Target, a DUF4325 domain-containing protein: MRIELKKFGNNLSSRPAGKEAYLSARAYILPKDKNEKVEIDFTGVDVLTPSWADEFLTPIKKEFGDNLVLLPSNNVTIKSTLEFLEEIK

Starting binder, an antibody Fv: VH: EVQLVQSGAEVKKPGASVKVSCKASGYTFTYYIMHWVRQAPGQGLEWIGYINPSNGKTTYRRKFQGRVTMTADTSTSTVYMELSSLRSEDTAVYYCARDVNPGLPIGMAYWGQGTLVTVSS VL: DVQVTQSPSSLSASVGDRVTITCRSSQSPLDLSLFLIPSWYLHKPGKAPQLLIYEASTRASGVPDRFSGSGSGTDFTLTISSLQPEDFATYYCQQIYGKIYTFGQGTKVEIK

Co-folded model of the target and the binder:
Amino acid sequence: MRIELKKFGNNLSSRPAGKEAYLSARAYILPKDKNEKVEIDFTGVDVLTPSWADEFLTPIKKEFGDNLVLLPSNNVTIKSTLEFLEEIK
Amino acid sequence: EVQLVQSGAEVKKPGASVKVSCKASGYTFTYYIMHWVRQAPGQGLEWIGYINPSNGKTTYRRKFQGRVTMTADTSTSTVYMELSSLRSEDTAVYYCARDVNPGLPIGMAYWGQGTLVTVSS
Amino acid sequence: DVQVTQSPSSLSASVGDRVTITCRSSQSPLDLSLFLIPSWYLHKPGKAPQLLIYEASTRASGVPDRFSGSGSGTDFTLTISSLQPEDFATYYCQQIYGKIYTFGQGTKVEIK
């Protein structure tokens, strides 16, 4: 399963927007089998904020563990946000 | 209701240390980052750093690295900021501020009343 | 280190005016994704600062809808659509790069 985050927008900010995106993904996109790989594609995303990422990525990591794969990004903001979340958690 | 109550004003001599406390109530203490910010007379706001009370991890602005220590006591829901080797330019009102978001240091939504620290000879 | 500059440093306006304050980083224009989460604060003498906007455009709880935030990259804007007498204050933006939080120098808004 590959999830293209750009389908939620170019500017992925705010906790409420991230929560809404997660609930939508949980209902309609995420596999029910937690052993299935879930790949996150950041292509086309200009901004990813920690609040949005914490509402969307954190629960998926909790549910899928090592089956969650974050595809590489050259976007400095995305790389910084992901590093920031790892250090806070 | 979220409340942050800080310790009272302090007068210190150059070279001393000061430890300001910030007692939190009205929320789950370990869920939110606590920032410290100061404002010197006639100056703008200056961010000092933050502490995550859940694990004690701190981040400090470079200019304070080596002089500031932040700690959290979960049993009393209190954070502390200690600033050492005080100089006259450390005279300021010091604020603790709780983050708006659980587990992330995003924005400073709830502020203590401020603690005036005066450094004079 | 990143510097954050607000424009203007001060302004005078009348009740009902639209006021715009900008916040810009000193970082290279070649990397438009350097800032993650700009926030805006209101500060009056003798009071603690008050959060208005966080994550560029999200209004904090209890903040009137005449306050809005926008922008991207290194340039962000706070707009007060219709200035009120209680809006006389100094406004600060705050940007984050990595783990470091930097306030702008402030913008003093004076009522004519």

The site on the target is mostly helical. It takes in Arg15, Pro50, Ser51, Asp54 and several residues from Val76 to Ile88, along with the loop residues Val47, Leu48, Thr49 and Lys89. Binder residues are marked VH or VL, and numbering runs sequentially along each chain. All structures and changes in binding here come from computation, not measurement.

Does VH N101G make the starting design bind the target better?

Result: Yes, predicted binding goes up. The start has no reliable pose, whereas the mutant's VH Gly101, in CDR-H3, makes a backbone hydrogen bond to target Arg15. Glycine's flexibility may help the loop settle. This mutant becomes the incumbent, the best design so far and the basis for the next mutant.

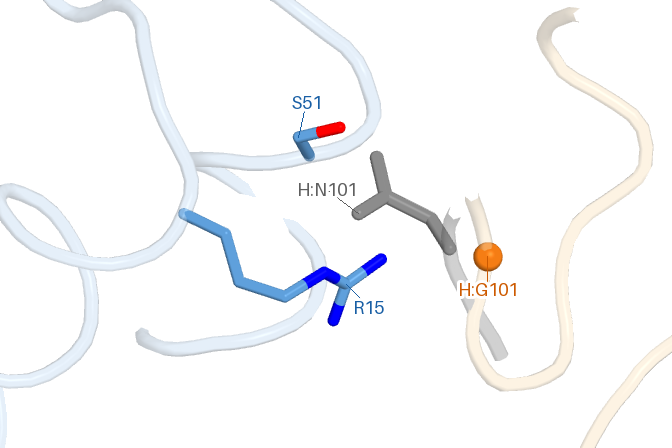
VH N101G, with the old side chain gray, the new residue orange, and target Arg15 and Ser51 blue. These views use one predicted model apiece and draw its polar contacts as dashes; the text follows the consensus of the predictions, so the two can differ.

True or false: relative to the incumbent, VL E55T would favor binding.

Result: False; it is predicted to disfavor binding greatly. In CDR-L2, VL Glu55 lies against target Thr49, Pro50 and Ser51 and hydrogen-bonds to that serine's backbone and side chain. Threonine is probably too short to make those bonds, and the mutant cannot be placed with confidence.

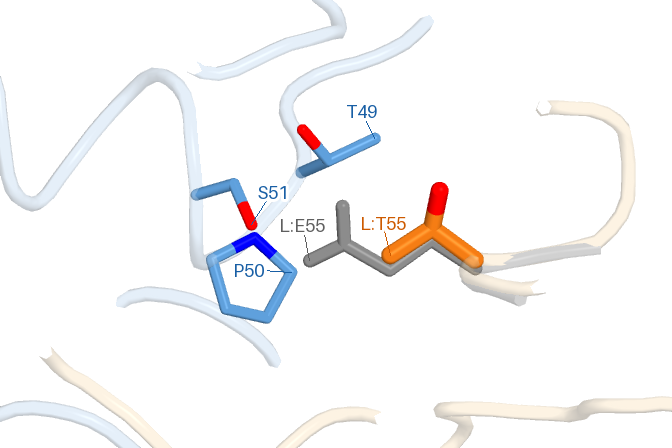
VL E55T laid onto the earlier pose, beside target Thr49, Pro50 and Ser51.

Is VL E55L/I96V a stronger or weaker binder than the incumbent?

Result: Far weaker, as modelled, with no dependable pose. Leucine cannot supply the hydrogen bonds from VL Glu55 to target Ser51, while VL Ile96 in CDR-L3 has only a glancing contact with target Phe84 to lose. The threonine mutant makes the missing glutamate the likelier cause, though this pair cannot prove it.

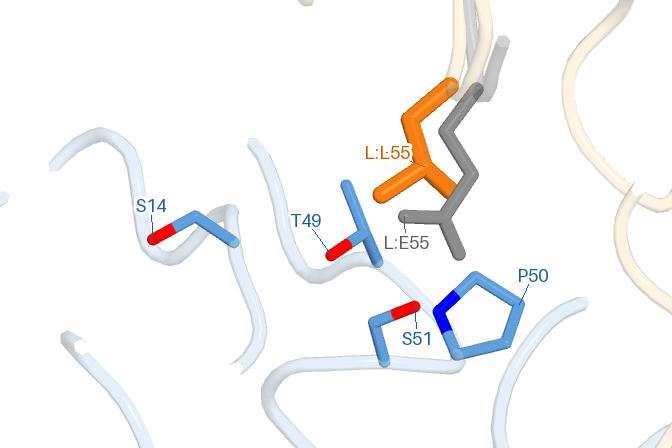
VL E55L laid onto the earlier pose, near target Ser14, Thr49, Pro50 and Ser51.

Does VH L104K/VL L36W make this a weaker binder?

Result: Yes, a much weaker one is predicted, and its pose is uncertain. In the incumbent, VH Leu104 in CDR-H3 rests on target Pro50, Asp54 and Leu85, and VL Leu36 in CDR-L1 on target Phe84. Lysine may bury a charge among largely nonpolar neighbors, tryptophan may be too bulky, or both.

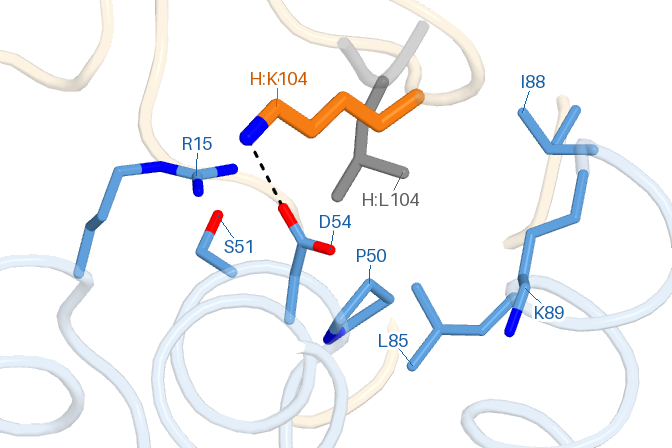
VH L104K among target residues including Pro50, Asp54, Leu85 and Ile88.

Should VL L36R be considered a downgrade from the incumbent?

Result: Yes, a predicted downgrade. With arginine replacing the leucine that meets target Phe84, no clear pose emerges. A charged side chain is presumably a poor partner for that aromatic surface.

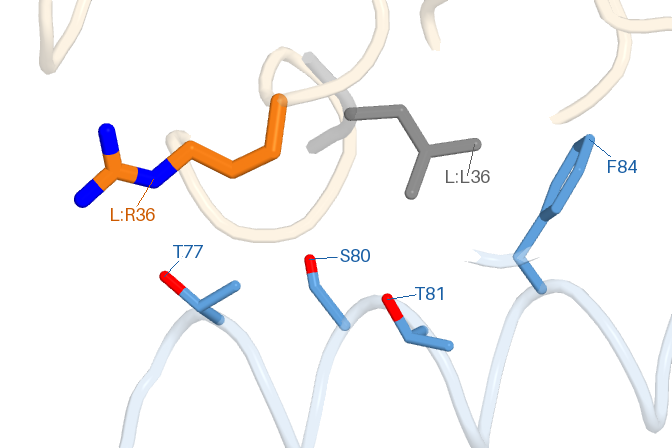
VL L36R with target Thr77, Ser80, Thr81 and Phe84.

What would you expect if VL L32Y were applied to the binder?

Result: Expect roughly unchanged binding. At this CDR-L1 position, leucine grazes target Ser80 and tyrosine grazes target Glu87. Neither seems to contribute much, and the incumbent stays.

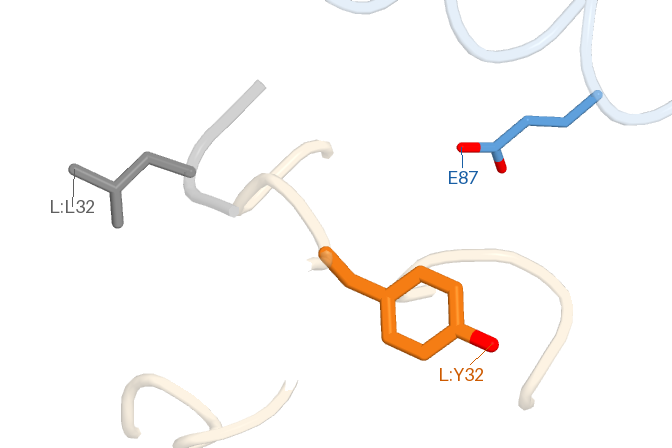
VL L32Y near target Glu87, with the old binder laid onto the new pose.

Does VH G101E/VL I37F improve binding?

Result: Yes, computed binding rises sharply. Where glycine offers a backbone hydrogen bond, VH Glu101 forms a salt bridge with target Arg15 and lies against both it and Ser51. In CDR-L1, VL Ile37 has no lasting contact, but phenylalanine covers target Val47, Leu48, Thr49 and Pro50. VH Leu104 loses contact with target Leu85. Charge pairing and aromatic packing may both help, but their shares cannot be separated. Both replacements are carried forward.

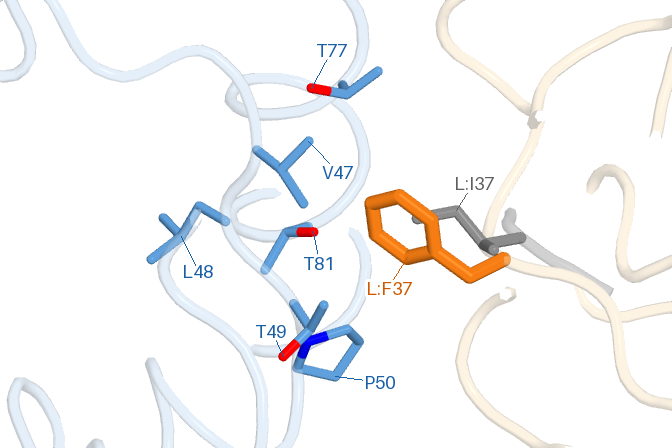
VL I37F with target Val47 to Pro50, Thr77 and Thr81.

True or false: VH E101Y would favor binding over the incumbent.

Result: False; it strongly disfavors predicted binding. Tyrosine still leans on target Arg15 but gives up the salt bridge and the contact with Ser51. VH Pro102 also loses its hydrogen bond and packing with target Arg15, and VH Leu104 parts from target Ile88. Glutamate's charge and slimmer shape probably help seat the whole loop.

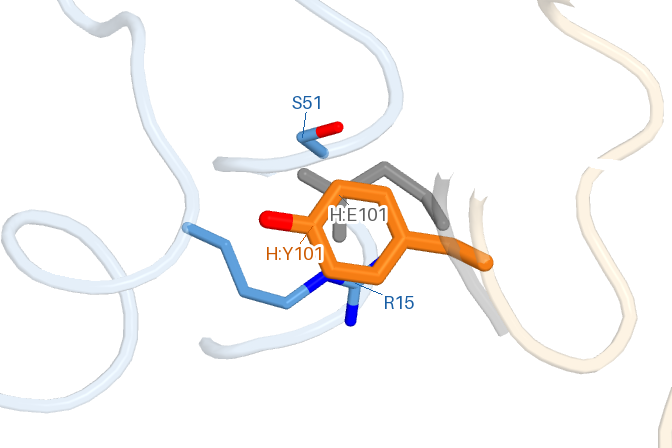
VH E101Y beside target Arg15 and Ser51.

Is VH P105F stronger or weaker than the incumbent?

Result: Much weaker, by prediction. VH Pro105 in CDR-H3 nestles against target Phe84 and Ile88, while the mutant finds no convincing pose. Phenylalanine may crowd this patch, and it lacks proline's restraint on the backbone.

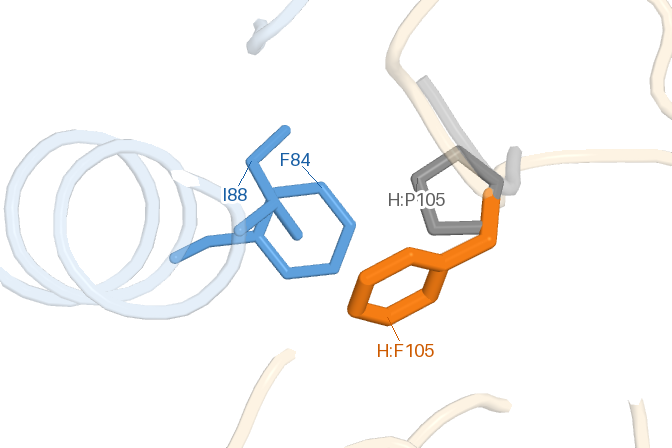
VH P105F with target Phe84 and Ile88.

Would VL F35L weaken the binder?

Result: No, it is in fact predicted to strengthen it. Either residue at this CDR-L1 position makes a backbone hydrogen bond to target Ser80, so the gains lie elsewhere. VL Leu32 now meets target Val76 and bonds through its backbone to target Ser80, and VL Lys99 forms a salt bridge with target Glu87. The smaller side chain may let the loops sit more closely. The replacement is kept.

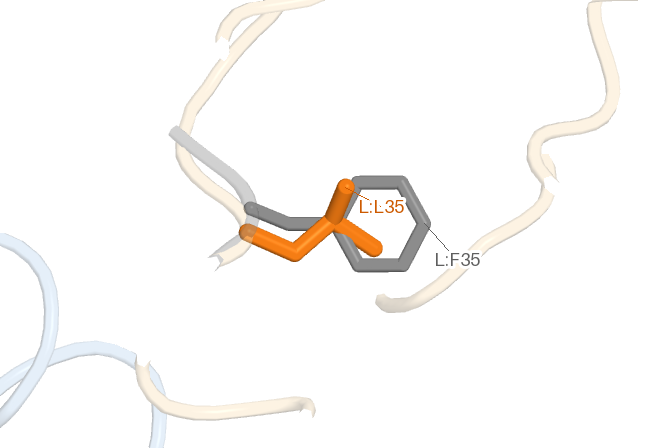
VL F35L, with no target residue near enough to draw.

Does VL I96V count as a downgrade from the incumbent?

Result: No, essentially a lateral move in predicted binding. The shorter valine only brushes target Phe84, where isoleucine now packs. VL Leu32 and Ser33 lose backbone hydrogen bonds to target Ser80, but VL Leu32 trades target Val76 for Lys79 and Glu83, and VH Leu104 regains target Leu85. These shifts appear to cancel, and isoleucine stays.

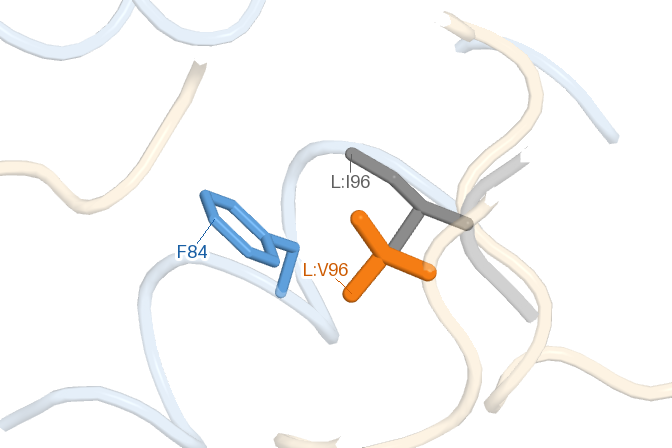
VL I96V beside target Phe84.

What would you expect from VH Y50N/VL G98E?

Result: Expect far weaker binding. VH Tyr50 in CDR-H2 skims target Ile88, VL Gly98 in CDR-L3 skims target Phe84, and neither new residue holds a contact. VH Pro102 also lets go of target Arg15, and VL Leu32 loses its hydrogen bond to target Ser80. The harm may come through altered loop shapes, but cannot be assigned to either replacement alone.

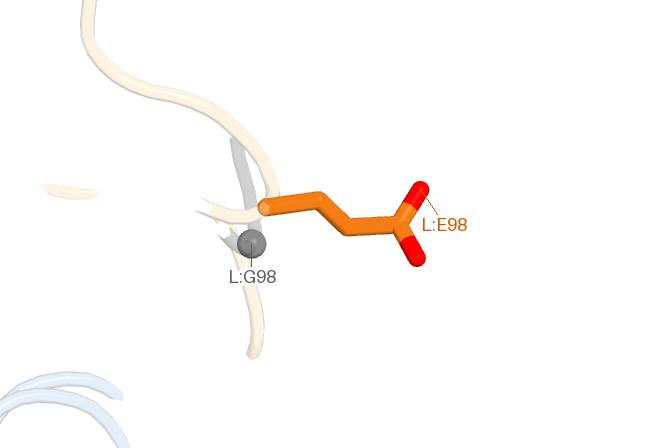
VL G98E, with no target residue close enough to show.

Does VL L34P/Y101L make the binder hold the target better?

Result: Yes, modelled binding improves, though the replaced residues' own contacts do not explain why. In CDR-L1, VL Leu34 lightly touches target Ser80 and Glu83, and proline only Ser80. In CDR-L3, leucine drops the faint contact of VL Tyr101 with target Phe84. Elsewhere, VH Glu101 shifts its packing from target Arg15 to Ser51, VH Leu104 gains target Leu85, and VL Leu35 gains target Pro50, while VL Leu32 loses target Val76 and its bond to Ser80. The pair is carried forward.

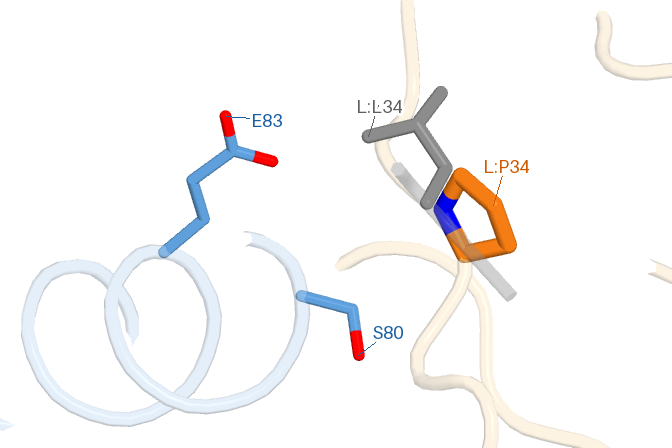
VL L34P near target Ser80 and Glu83.

True or false: relative to the incumbent, VH L104F/P105G would favor binding.

Result: False; it is expected to disfavor binding. Phenylalanine keeps the leucine's partners and adds target Phe84 and Ile88, but glycine retains only a trace of proline's packing, at Phe84. VH Glu101 also loses target Ser51, and VH Ile106 loses target Phe84. The added bulk may fail to offset a looser loop, although neither replacement is tested alone.

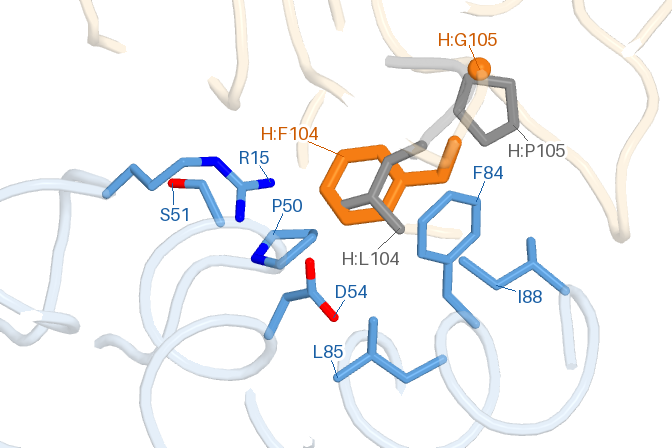
VH L104F/P105G among target residues including Pro50, Asp54, Phe84, Leu85 and Ile88.

Is VL S33G a stronger or weaker binder than the incumbent?

Result: Weaker, as computed. VL Ser33 in CDR-L1 just reaches target Glu83, and glycine makes no stable contact. So small a loss explains little, and extra loop flexibility may be the cost.

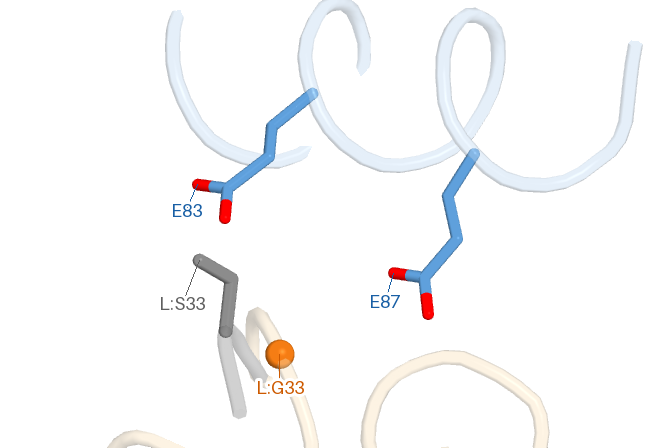
VL S33G with target Glu83 and Glu87.

The best design overall is the incumbent that VL L34P/Y101L produces. It carries VH N101E and VL L34P/F35L/I37F/Y101L, has a confidently modelled interface, and is predicted to bind far better than the start.

Its sequence: VH: EVQLVQSGAEVKKPGASVKVSCKASGYTFTYYIMHWVRQAPGQGLEWIGYINPSNGKTTYRRKFQGRVTMTADTSTSTVYMELSSLRSEDTAVYYCARDVEPGLPIGMAYWGQGTLVTVSS VL: DVQVTQSPSSLSASVGDRVTITCRSSQSPLDLSPLLFPSWYLHKPGKAPQLLIYEASTRASGVPDRFSGSGSGTDFTLTISSLQPEDFATYYCQQIYGKILTFGQGTKVEIK

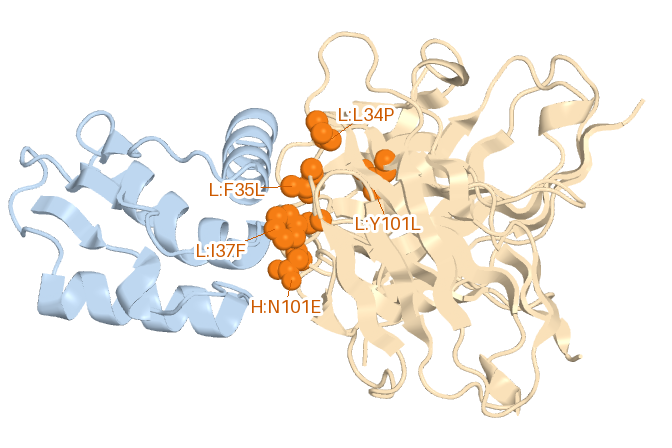
The whole final complex, with the target pale blue, the binder pale orange, and side chains that differ from the start as orange spheres.

Against this target, the predictions favor two acidic anchors and a closely fitted nonpolar surface. VH Glu101 pairs with target Arg15, supported by the backbone of VH Pro102, while VL Glu55 hydrogen-bonds to target Ser51. VH Leu104, Pro105 and Ile106, with VL Leu35 and Ile96, supply aliphatic side chains for the patch formed by target Pro50, Phe84, Leu85 and Ile88. VL Leu36 lies along target Val76, Thr77 and Ser80, bonding to the serine through its backbone. The aromatic VL Phe37 covers target Val47 to Pro50 and Thr77, and VL Lys99 rests against target Glu87.

The predictions tolerate tyrosine at VL 32 and valine at VL 96, and prefer leucine to phenylalanine at VL 35. They argue against trading either glutamate for the uncharged residues tried, placing arginine at VL 36, enlarging VH Pro105, or putting glycine at VL 33. Replacing VH Leu104, VH Tyr50 or VL Gly98 also looks risky, though that evidence comes only from paired replacements.